Target, from histone deacetylase 6: MAKCDHSEAVQPVPESGVNVSASCEDCGNMDENWVCLHCYKTLCGRFAKEHMLQHSSAAGHQVVLSAADLSTWCYGCDSYVDNDKTQAAKDSAHASKFGN

Starting nanobody: QVQLVESGGGLVQAGGSLRLSCAASGSIFKITFMGWYRQAPGKQRELVAVIENFRRPFYADSVEGRSTISSDNAKNTVYLQLSSLKPEDTAVYYCNAIARGLSNPLIVRDYWGQGTQVTVSS

Computed backbone of the complex, before any changes:
Amino acid sequence: MAKCDHSEAVQPVPESGVNVSASCEDCGNMDENWVCLHCYKTLCGRFAKEHMLQHSSAAGHQVVLSAADLSTWCYGCDSYVDNDKTQAAKDSAHASKFGN
Amino acid sequence: QVQLVESGGGLVQAGGSLRLSCAASGSIFKITFMGWYRQAPGKQRELVAVIENFRRPFYADSVEGRSTISSDNAKNTVYLQLSSLKPEDTAVYYCNAIARGLSNPLIVRDYWGQGTQVTVSS
């Protein structure tokens, strides 16, 4: 897999950590949410109202983490990505979901 | 849609054992996590055990050493062996699967079974 250049814009995990149980900040949806790895907003995905795609288009933030299975997607690459830049967020989300 | 079919619950004496099973079926999907949560009366739902990608298990501290999660990837099925059961293990046990759509991989959702009652008498 080619390296994702957009992952360079991933920001450090906030001190509060990733919260995989948060609702969509734009509509309150509690199902199928993602976390933006640039600004750490929680917004819903394609099954719901696609507020994360709208955020990506408006702000230019490309890399997002699924609150469900903790995978990371890059809108710019149109694919899932897995690299050292996303690992801290995945670890934080895992702790939020499973306690470790 | 993913459908989860649970079995294996029931009434047992303290110190006994039960084996729960859960099979996933439905539309085209890939399961990324599958496992078990439980909810006792008046308590919040809590993790029991989960297996990541049918490979890596994780256990809650409350059941560590007394439970084993196993799987059959070809059947999209997980099993939970509970042993040395205590009255505080009494709860409704829910199967959970997290699945990614194959035709639309940006759809990643939790699915839940109906729950199966486990009752441990003293």
């Amino acid at each position: 897999m080619a390296k994702c250049d957009h992952s360079e814009a991933v920001q450090p995990v906030p001190e509060s950590g990733v919260n995989v149980s948060a609702s969509c900040e734009d509509c309150g949806n509690m199902d199928e949410n993602w976390v933006c790895l640039h600004c750490y907003k929680t917004l819903c995905g394609r099954f719901a109202k696609e507020h994360m795609l709208q955020h990506s288009s408006a702000a230019g933030h490309q890399v997002v983490l699924s609150a469900a299975d903790l995978s990371t997607w890059c809108y710019g690459c149109d694919s899932y990505v897995d690299n050292d830049k996303t690992q801290a967020a995945k670890d934080s989300a895992h702790a939020s979901k499973f306690g470790n | 849609q993913v459908q989860l079919v649970e079995s294996g619950g029931g009434l047992v004496q303290a110190g006994g054992s039960l084996r729960l099973s859960c099979a996933a079926s439905g539309s085209i999907f890939k399961i990324t996590f599958m496992g078990w949560y439980r909810q006792a009366p008046g308590k919040q739902r809590e993790l029991v055990a989960v297996i990541e990608n049918f490979r890596r298990p994780f256990y809650a501290d409350s059941v560590e050493g007394r439970s084993t999660i196993s799987s059959d990837n070809a059947k999209n099925t997980v099993y939970l062996q509970l042993s040395s059961l205590k009255p505080e293990d009494t709860a409704v046990y829910y199967c959970n699967a997290i699945a990614r759509g194959l035709s639309n991989p940006l759809i990643v959702r939790d699915y839940w079974g109906q729950g199966t009652q486990v009752t441990v008498s003293s």

Residues are numbered sequentially along each chain, not by an antibody scheme. The site on the target includes strand residues Trp34, Ser71, Trp73 and Tyr80, loop residues Glu32, Arg46, Phe47, Ala68 and Asp69, and a helix bearing His94, Lys97 and Phe98. The nanobody's CDR3 covers the strands and loops, CDR1 meets target Asp69 and Phe98, and CDR2 and framework Leu47 lie against the helix.

All structures and outcomes here come from computation, not from binding measurements. Each variant is made from and compared with the template, the best design up to that point. Mutations always refer to the binder.

## Variant 1

Thr32Ile + Phe33Ile + Arg109Lys scores far below the starting design. In CDR1, Ile32 still rests on target Asp69 but lacks the hydroxyl through which threonine hydrogen-bonded to it, while Ile33 keeps both of phenylalanine's partners, target Asp69 and Phe98. In CDR3, Lys109 retains the positive charge yet loses the salt bridge to target Asp31 and the contact with Glu32. The lost polar contacts are plausible causes.

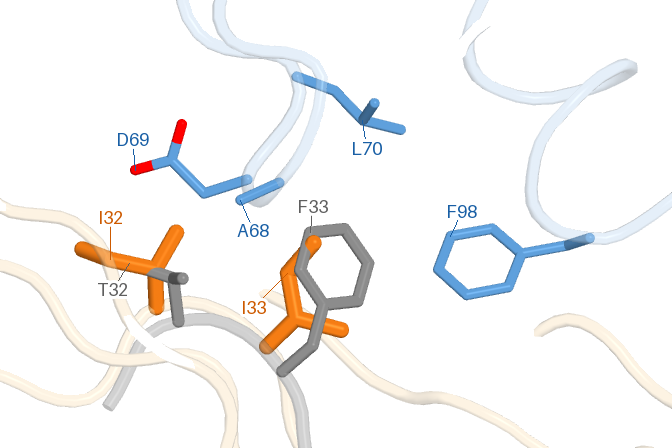
Phe33Ile and Thr32Ile near target Asp69 and Phe98, with old side chains in gray, new ones in orange and target residues in blue. Only one of the repeated predictions is pictured each time, with dashes for its possible hydrogen bonds; only those that persist from model to model count as bonds in the text.

## Variant 2

Phe33Ile + Val108Ile leaves predicted affinity about the same. Ile33 again preserves the packing of phenylalanine. Ile108, in CDR3, adds target Ala68 to valine's contacts with Trp34 and Asp69 but loses a backbone hydrogen bond to Glu32. Elsewhere, polar contacts form with the target helix while hydrogen bonds to target Ser71 and Arg46 disappear, so gains and losses may cancel. The starting design remains the template.

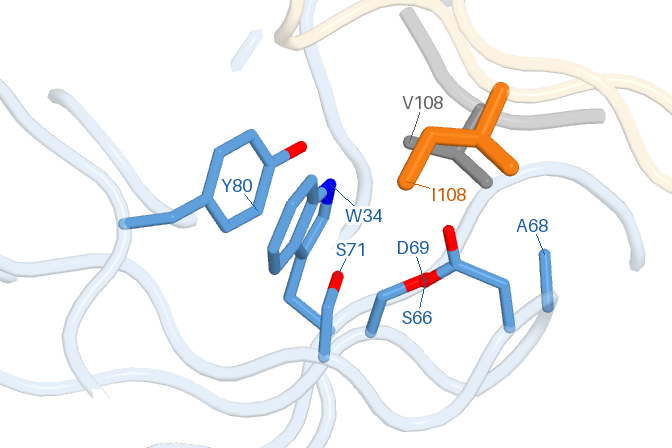
Val108Ile beside target Trp34, Ala68 and Asp69.

## Variant 3

Asn104Trp + Leu106Glu + Arg109Phe is predicted to weaken binding greatly. Leu106 lay against target Trp34, Arg46 and Trp73, whereas glutamate only grazes Tyr80; a carboxylate is probably a poor match for this largely aromatic surface. Neither new aromatic residue finds a stable partner, so the hydrogen bond from 104 to target Arg46 and the salt bridge from 109 to target Asp31 go unreplaced.

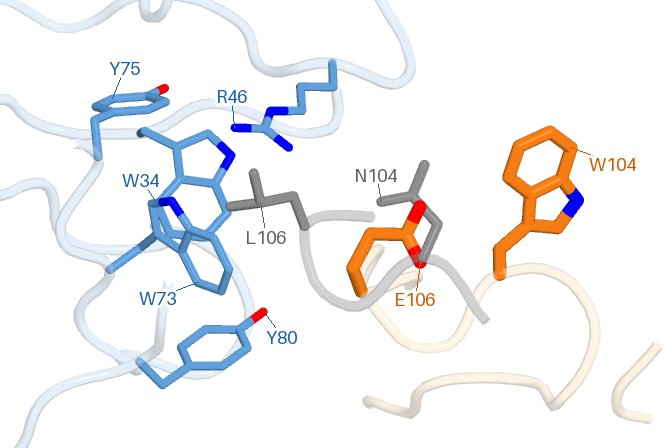
Leu106Glu and Asn104Trp with target Trp34, Arg46, Trp73 and Tyr80.

## Variant 4

With Asn104Asp + Val108Ile, predicted affinity increases, and this variant becomes the template. Aspartate has nearly the shape of asparagine but adds a negative charge, turning the hydrogen bond with target Arg46 into a salt bridge. Ile108 again reaches target Ala68. Because Val108Ile also appeared in the neutral variant 2, the salt bridge is the likelier source of the gain, although neither mutation is tested alone.

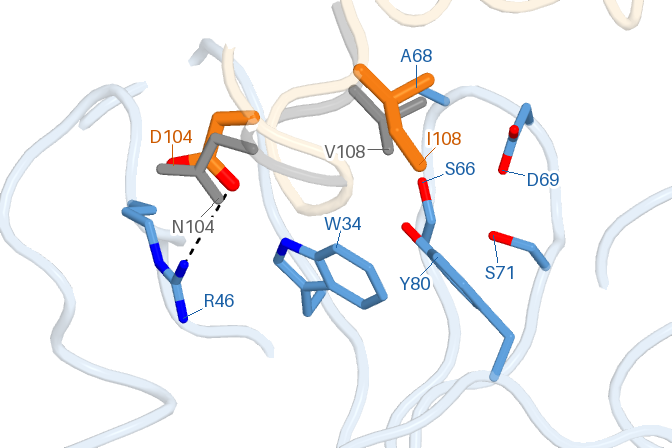
Val108Ile and Asn104Asp with target Trp34, Arg46, Ala68 and Asp69.

## Variant 5

Thr32Leu + Phe58Ile + Pro105Ile is predicted to be severely damaging. The complex cannot be modelled with confidence, so the new contacts are unknown. In the template, Thr32 hydrogen-bonds to target Asp69, CDR2 Phe58 leans on target His94, and the backbone of CDR3 Pro105 bonds to target Tyr80. Leucine cannot supply threonine's hydroxyl, but the responsible mutation cannot be identified.

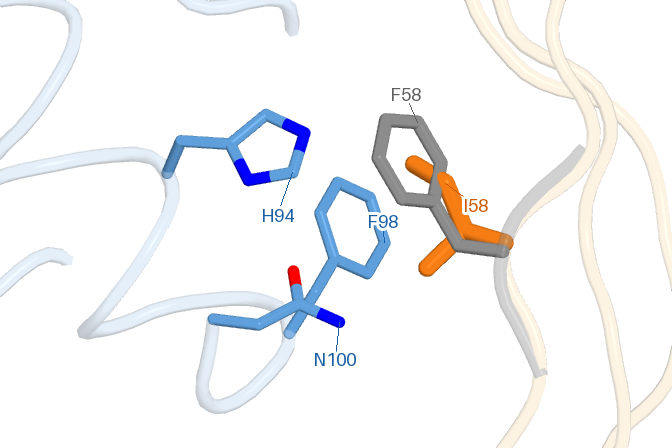
Phe58Ile, laid onto the earlier design's pose, near target His94, Phe98 and Asn100.

## Variant 6

Phe58His + Arg100Lys + Asp110Ser scores above the template and replaces it. His58 packs against target Phe98, where phenylalanine met His94. In CDR3, Lys100 keeps arginine's salt bridge to target Asp69 and adds hydrogen bonds to Ser71 and Tyr80, suggesting that its compact amine fits well among these oxygen atoms.

Asp110 had no lasting contact, but the backbone of Ser110 bonds to target Glu32, perhaps helped by the removal of a like charge. Binder Glu52 also gains a hydrogen bond to target His94. The benefit cannot be divided among the three mutations.

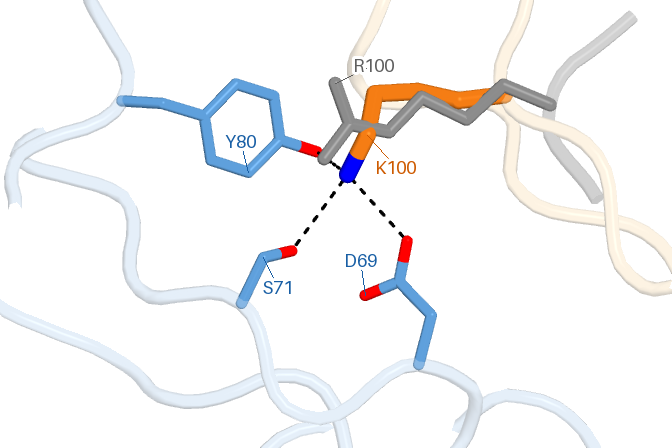
Arg100Lys among target Asp69, Ser71 and Tyr80.

## Variant 7

Predicted affinity decreases sharply with Glu52Tyr + Leu106Phe + Arg109Trp, and no reliable binding arrangement emerges. The replaced residues all have partners in the template: CDR2 Glu52 bonds to target His94, Leu106 sits against the target tryptophans, and Arg109 now pairs with target Glu32. Three aromatic substitutions remove two charges and add bulk, either of which might disrupt the fit.

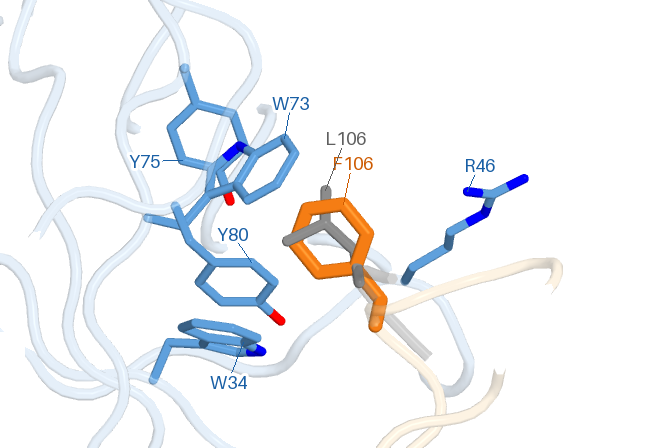
Leu106Phe near target Trp34, Arg46 and Trp73.

## Variant 8

Glu52Asp + Asp104Phe falls far below the template in score. Asp52 keeps the charge but loses the hydrogen bond to target His94, probably because it is one carbon shorter. Phe104 cannot form a salt bridge and makes only glancing contact with target Arg46, from which binder Leu106 also withdraws. New contacts from binder His58 to target Phe98 and Asn100 evidently do not compensate.

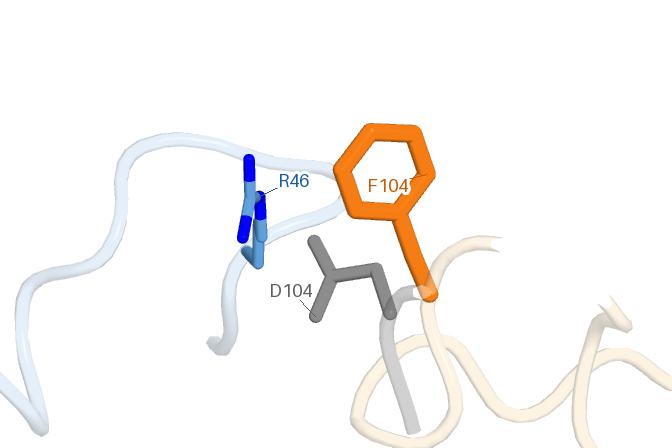
Asp104Phe beside target Arg46.

## Variant 9

Ile108Lys + Arg109Met is predicted to weaken binding substantially. Lys108 keeps isoleucine's packing and adds a salt bridge to target Asp69 and hydrogen bonds to Ser71 and Tyr80. However, binder Lys100 loses its own bonds to Asp69 and Ser71, suggesting that the two lysines compete for one spot. Met109 still touches target Phe47 but, being uncharged, gives up the salt bridge to Glu32.

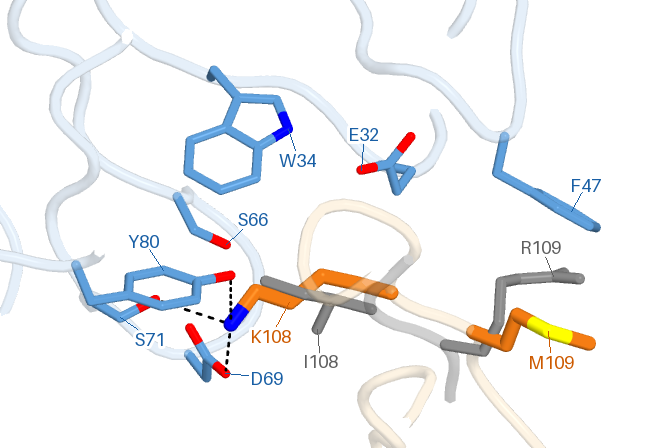
Ile108Lys and Arg109Met with target Glu32, Phe47, Asp69, Ser71 and Tyr80.

## Variant 10

Phe33Ile + Gly101Asn is predicted to be advantageous, and both mutations enter the template. Ile33 retains contact with target Asp69 and Phe98 but gives up Leu70 and Lys97. CDR3 position 101 has no persistent target contact as either residue. These changes do not explain the gain, which may be indirect: binder His58 now packs against target His94 and hydrogen-bonds to the backbone of Phe98.

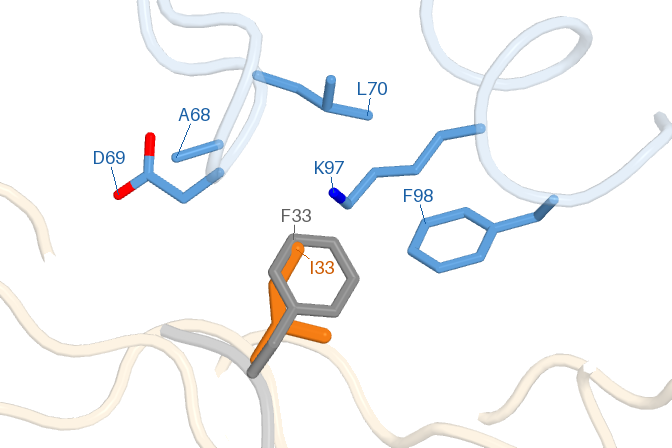
Phe33Ile with target Asp69, Leu70, Lys97 and Phe98.

## Variant 11

Lys100Ile + Ile108Gln scores below the template. Ile100 stays against target Tyr80 but cannot maintain lysine's bonds to Asp69 and Ser71. Gln108 hydrogen-bonds to target Ser66, Asp69, Ser71 and Tyr80, while losing isoleucine's packing on Ala68 and Asp69. Polar groups pay a price for leaving water, so these new bonds may not make up for the lost packing and charge pair.

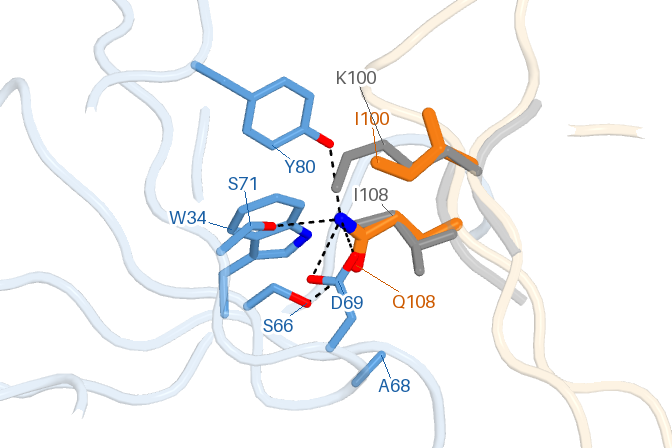
Ile108Gln and Lys100Ile with target Ser66, Ala68, Asp69, Ser71 and Tyr80.

## Variant 12

Thr32Gln + Asp104Tyr + Leu106Phe brings a large decrease in predicted affinity. Gln32, although polar, does not reproduce threonine's hydrogen bond to target Asp69. Tyr104 loses the salt bridge to target Arg46 and finds no other partner. Phe106 touches target Arg46 and Trp73 but no longer Trp34, which suggests that a flat ring fits here less well than branched leucine.

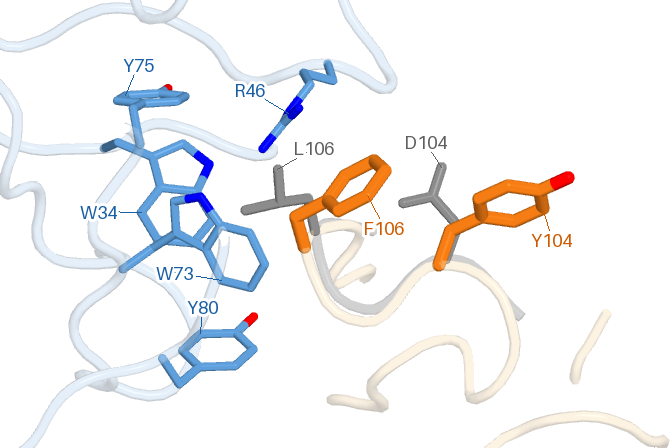
Leu106Phe and Asp104Tyr with target Trp34, Arg46 and Trp73.

## Variant 13

Ile98Ser + Lys100Ile + Pro105Ile is predicted to be tolerated, scoring about level with the template, which is retained. In CDR3, Ser98 keeps isoleucine's contacts with target Ala68 and Asp69 and adds a hydrogen bond to the Ala68 backbone. Ile105 preserves the backbone bond to target Tyr80 and gains packing against Trp73 and Tyr80. These additions may offset the loss of lysine's bonds to target Asp69 and Ser71, and of the bonds from binder Arg109 and Ser110 to target Glu32.

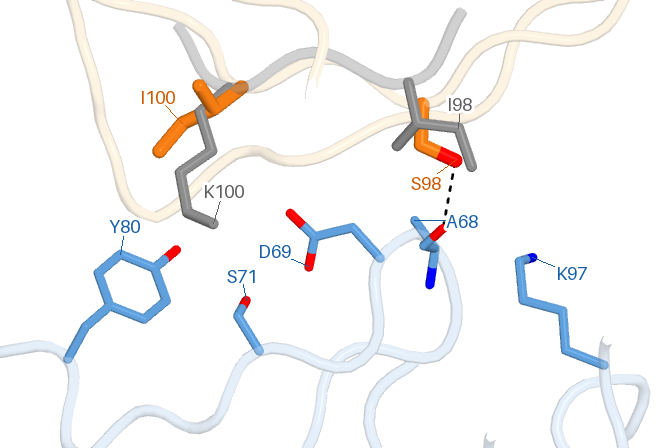
Ile98Ser and Lys100Ile with target Ala68, Asp69, Ser71 and Tyr80.

## Variant 14

Ile108Gly + Arg109Lys + Ser110Ala is predicted to be highly damaging. Glycine gains a backbone hydrogen bond to target Glu32 but has no side chain to cover Trp34, Ala68 and Asp69. Lys109 touches target Phe47 without forming arginine's salt bridge, as in variant 1, and Ala110 loses the backbone bond to target Glu32. Lost packing and lost polar contacts may both contribute.

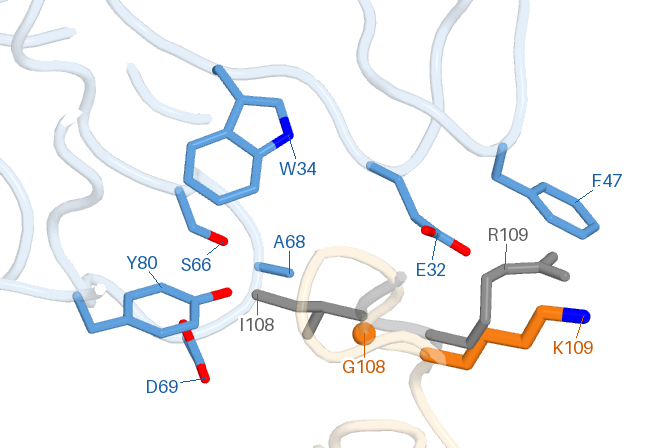
Ile108Gly and Arg109Lys with target Glu32, Trp34, Phe47, Ala68 and Asp69.

## Variant 15

Ile33Asn + Leu106Phe + Ile108Tyr scores far below the template, and its placement on the target is too uncertain to assign contacts. Asparagine puts a polar group where Ile33 met target Phe98. Larger rings replace Leu106 and Ile108, which both packed against target Trp34, so crowding is a possible explanation.

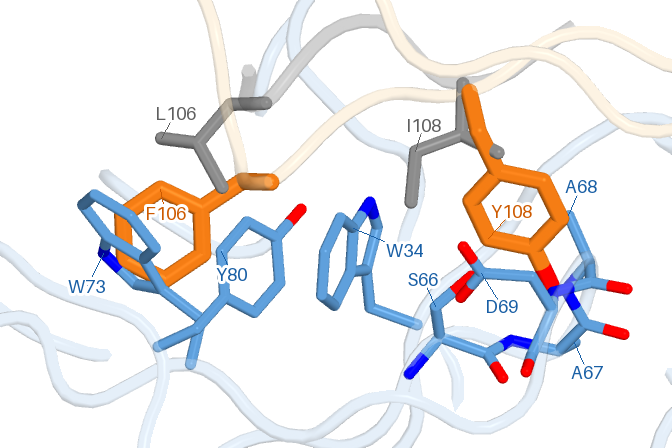
Ile108Tyr and Leu106Phe, laid onto the earlier design's pose, near target Trp34, Ala68, Asp69 and Trp73.

## Variant 16

For Glu52Arg + Lys100Asp, predicted affinity decreases steeply. Both charges are reversed, and the nanobody shifts on the target. Arg52 merely brushes target Asp69, Leu70 and His94, losing glutamate's hydrogen bond. Asp100 keeps none of lysine's contacts with target Asp69, Ser71 and Tyr80. Repulsion from Asp69 is a likely factor, since uncharged isoleucine at 100 stayed against Tyr80.

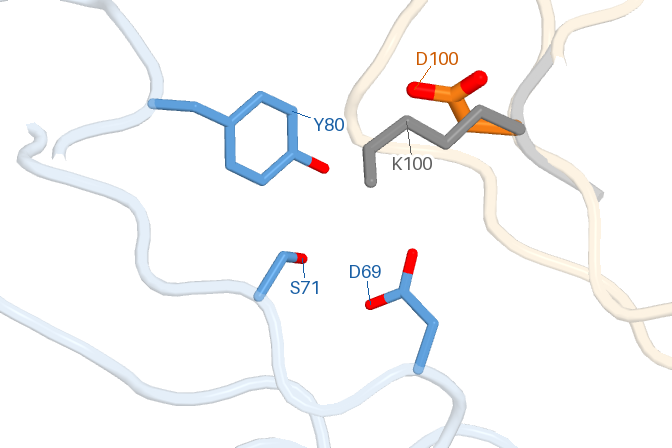
Lys100Asp near target Asp69, Ser71 and Tyr80.

## Variant 17

Asp104Asn + Leu106Gln is predicted to weaken binding. Restoring asparagine removes the salt bridge and leaves only marginal contact with target Arg46. Gln106 stays against target Arg46 and Trp73 and hydrogen-bonds to the latter, but loses Trp34. Binder Lys100 also loses its bonds to target Asp69 and Ser71. The result is consistent with a preference for an acid at 104 and a nonpolar side chain at 106.

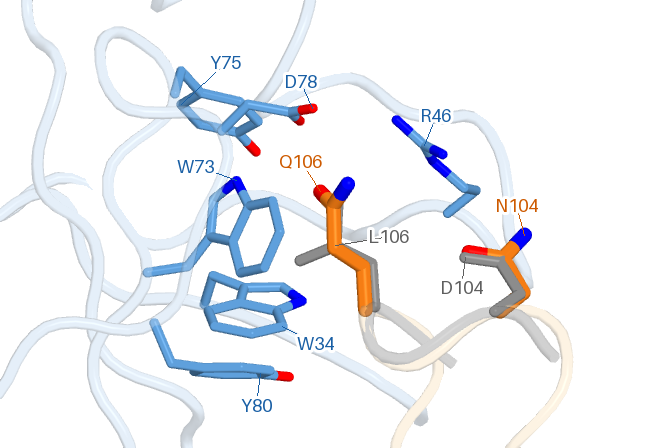
Leu106Gln and Asp104Asn with target Trp34, Arg46 and Trp73.

## Final design

The best design is variant 10: QVQLVESGGGLVQAGGSLRLSCAASGSIFKITIMGWYRQAPGKQRELVAVIENFRRPHYADSVEGRSTISSDNAKNTVYLQLSSLKPEDTAVYYCNAIAKNLSDPLIIRSYWGQGTQVTVSS

It carries Phe33Ile + Phe58His + Arg100Lys + Gly101Asn + Asn104Asp + Val108Ile + Asp110Ser. It scores far above the starting nanobody, and its interface is modelled with confidence.

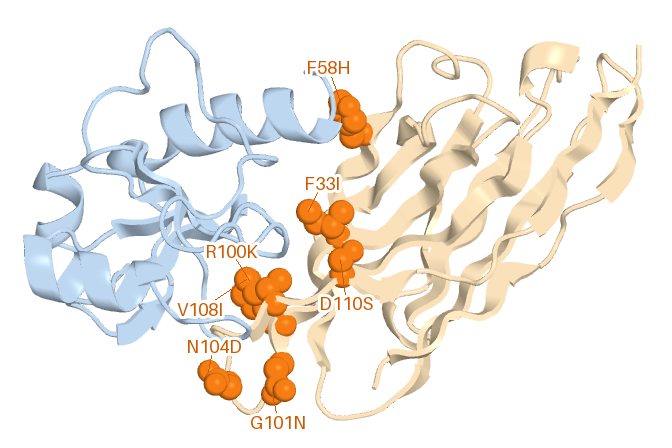
The whole final complex, with the target in pale blue, the binder in pale orange and side chains that differ from the start as orange spheres.

## What this target wants from a binder

The predictions favor a CDR3 with an aliphatic center and matched charges around it, though every preference is inferred from combined mutations. Leu106 and Ile108 cover target Trp34, with leucine also reaching Trp73 and isoleucine Ala68. Asp104 pairs with target Arg46, Arg109 with target Glu32, and Lys100 with target Asp69. The charge at 100 appears dispensable when contacts are added nearby, as with Ser98 and Ile105.

Outside CDR3, the favored residues are a small hydrogen-bonding threonine at 32 for target Asp69, a glutamate at 52 long enough to reach target His94, and a histidine at 58 that can both pack and hydrogen-bond at the helix. Binder Ile33, Leu47 and Val50 provide nonpolar contact with target Phe98.

The predictions argue against aromatic residues at 104, aromatic or polar residues at 106 and 108, glycine at 108, an acid at 100, and a second lysine competing for target Asp69. Every variant that replaces Thr32, Glu52 or Arg109 scores far lower, even when the charge is conserved. Extra hydrogen bonds do not reliably raise predicted affinity when they come at the cost of existing packing or salt bridges.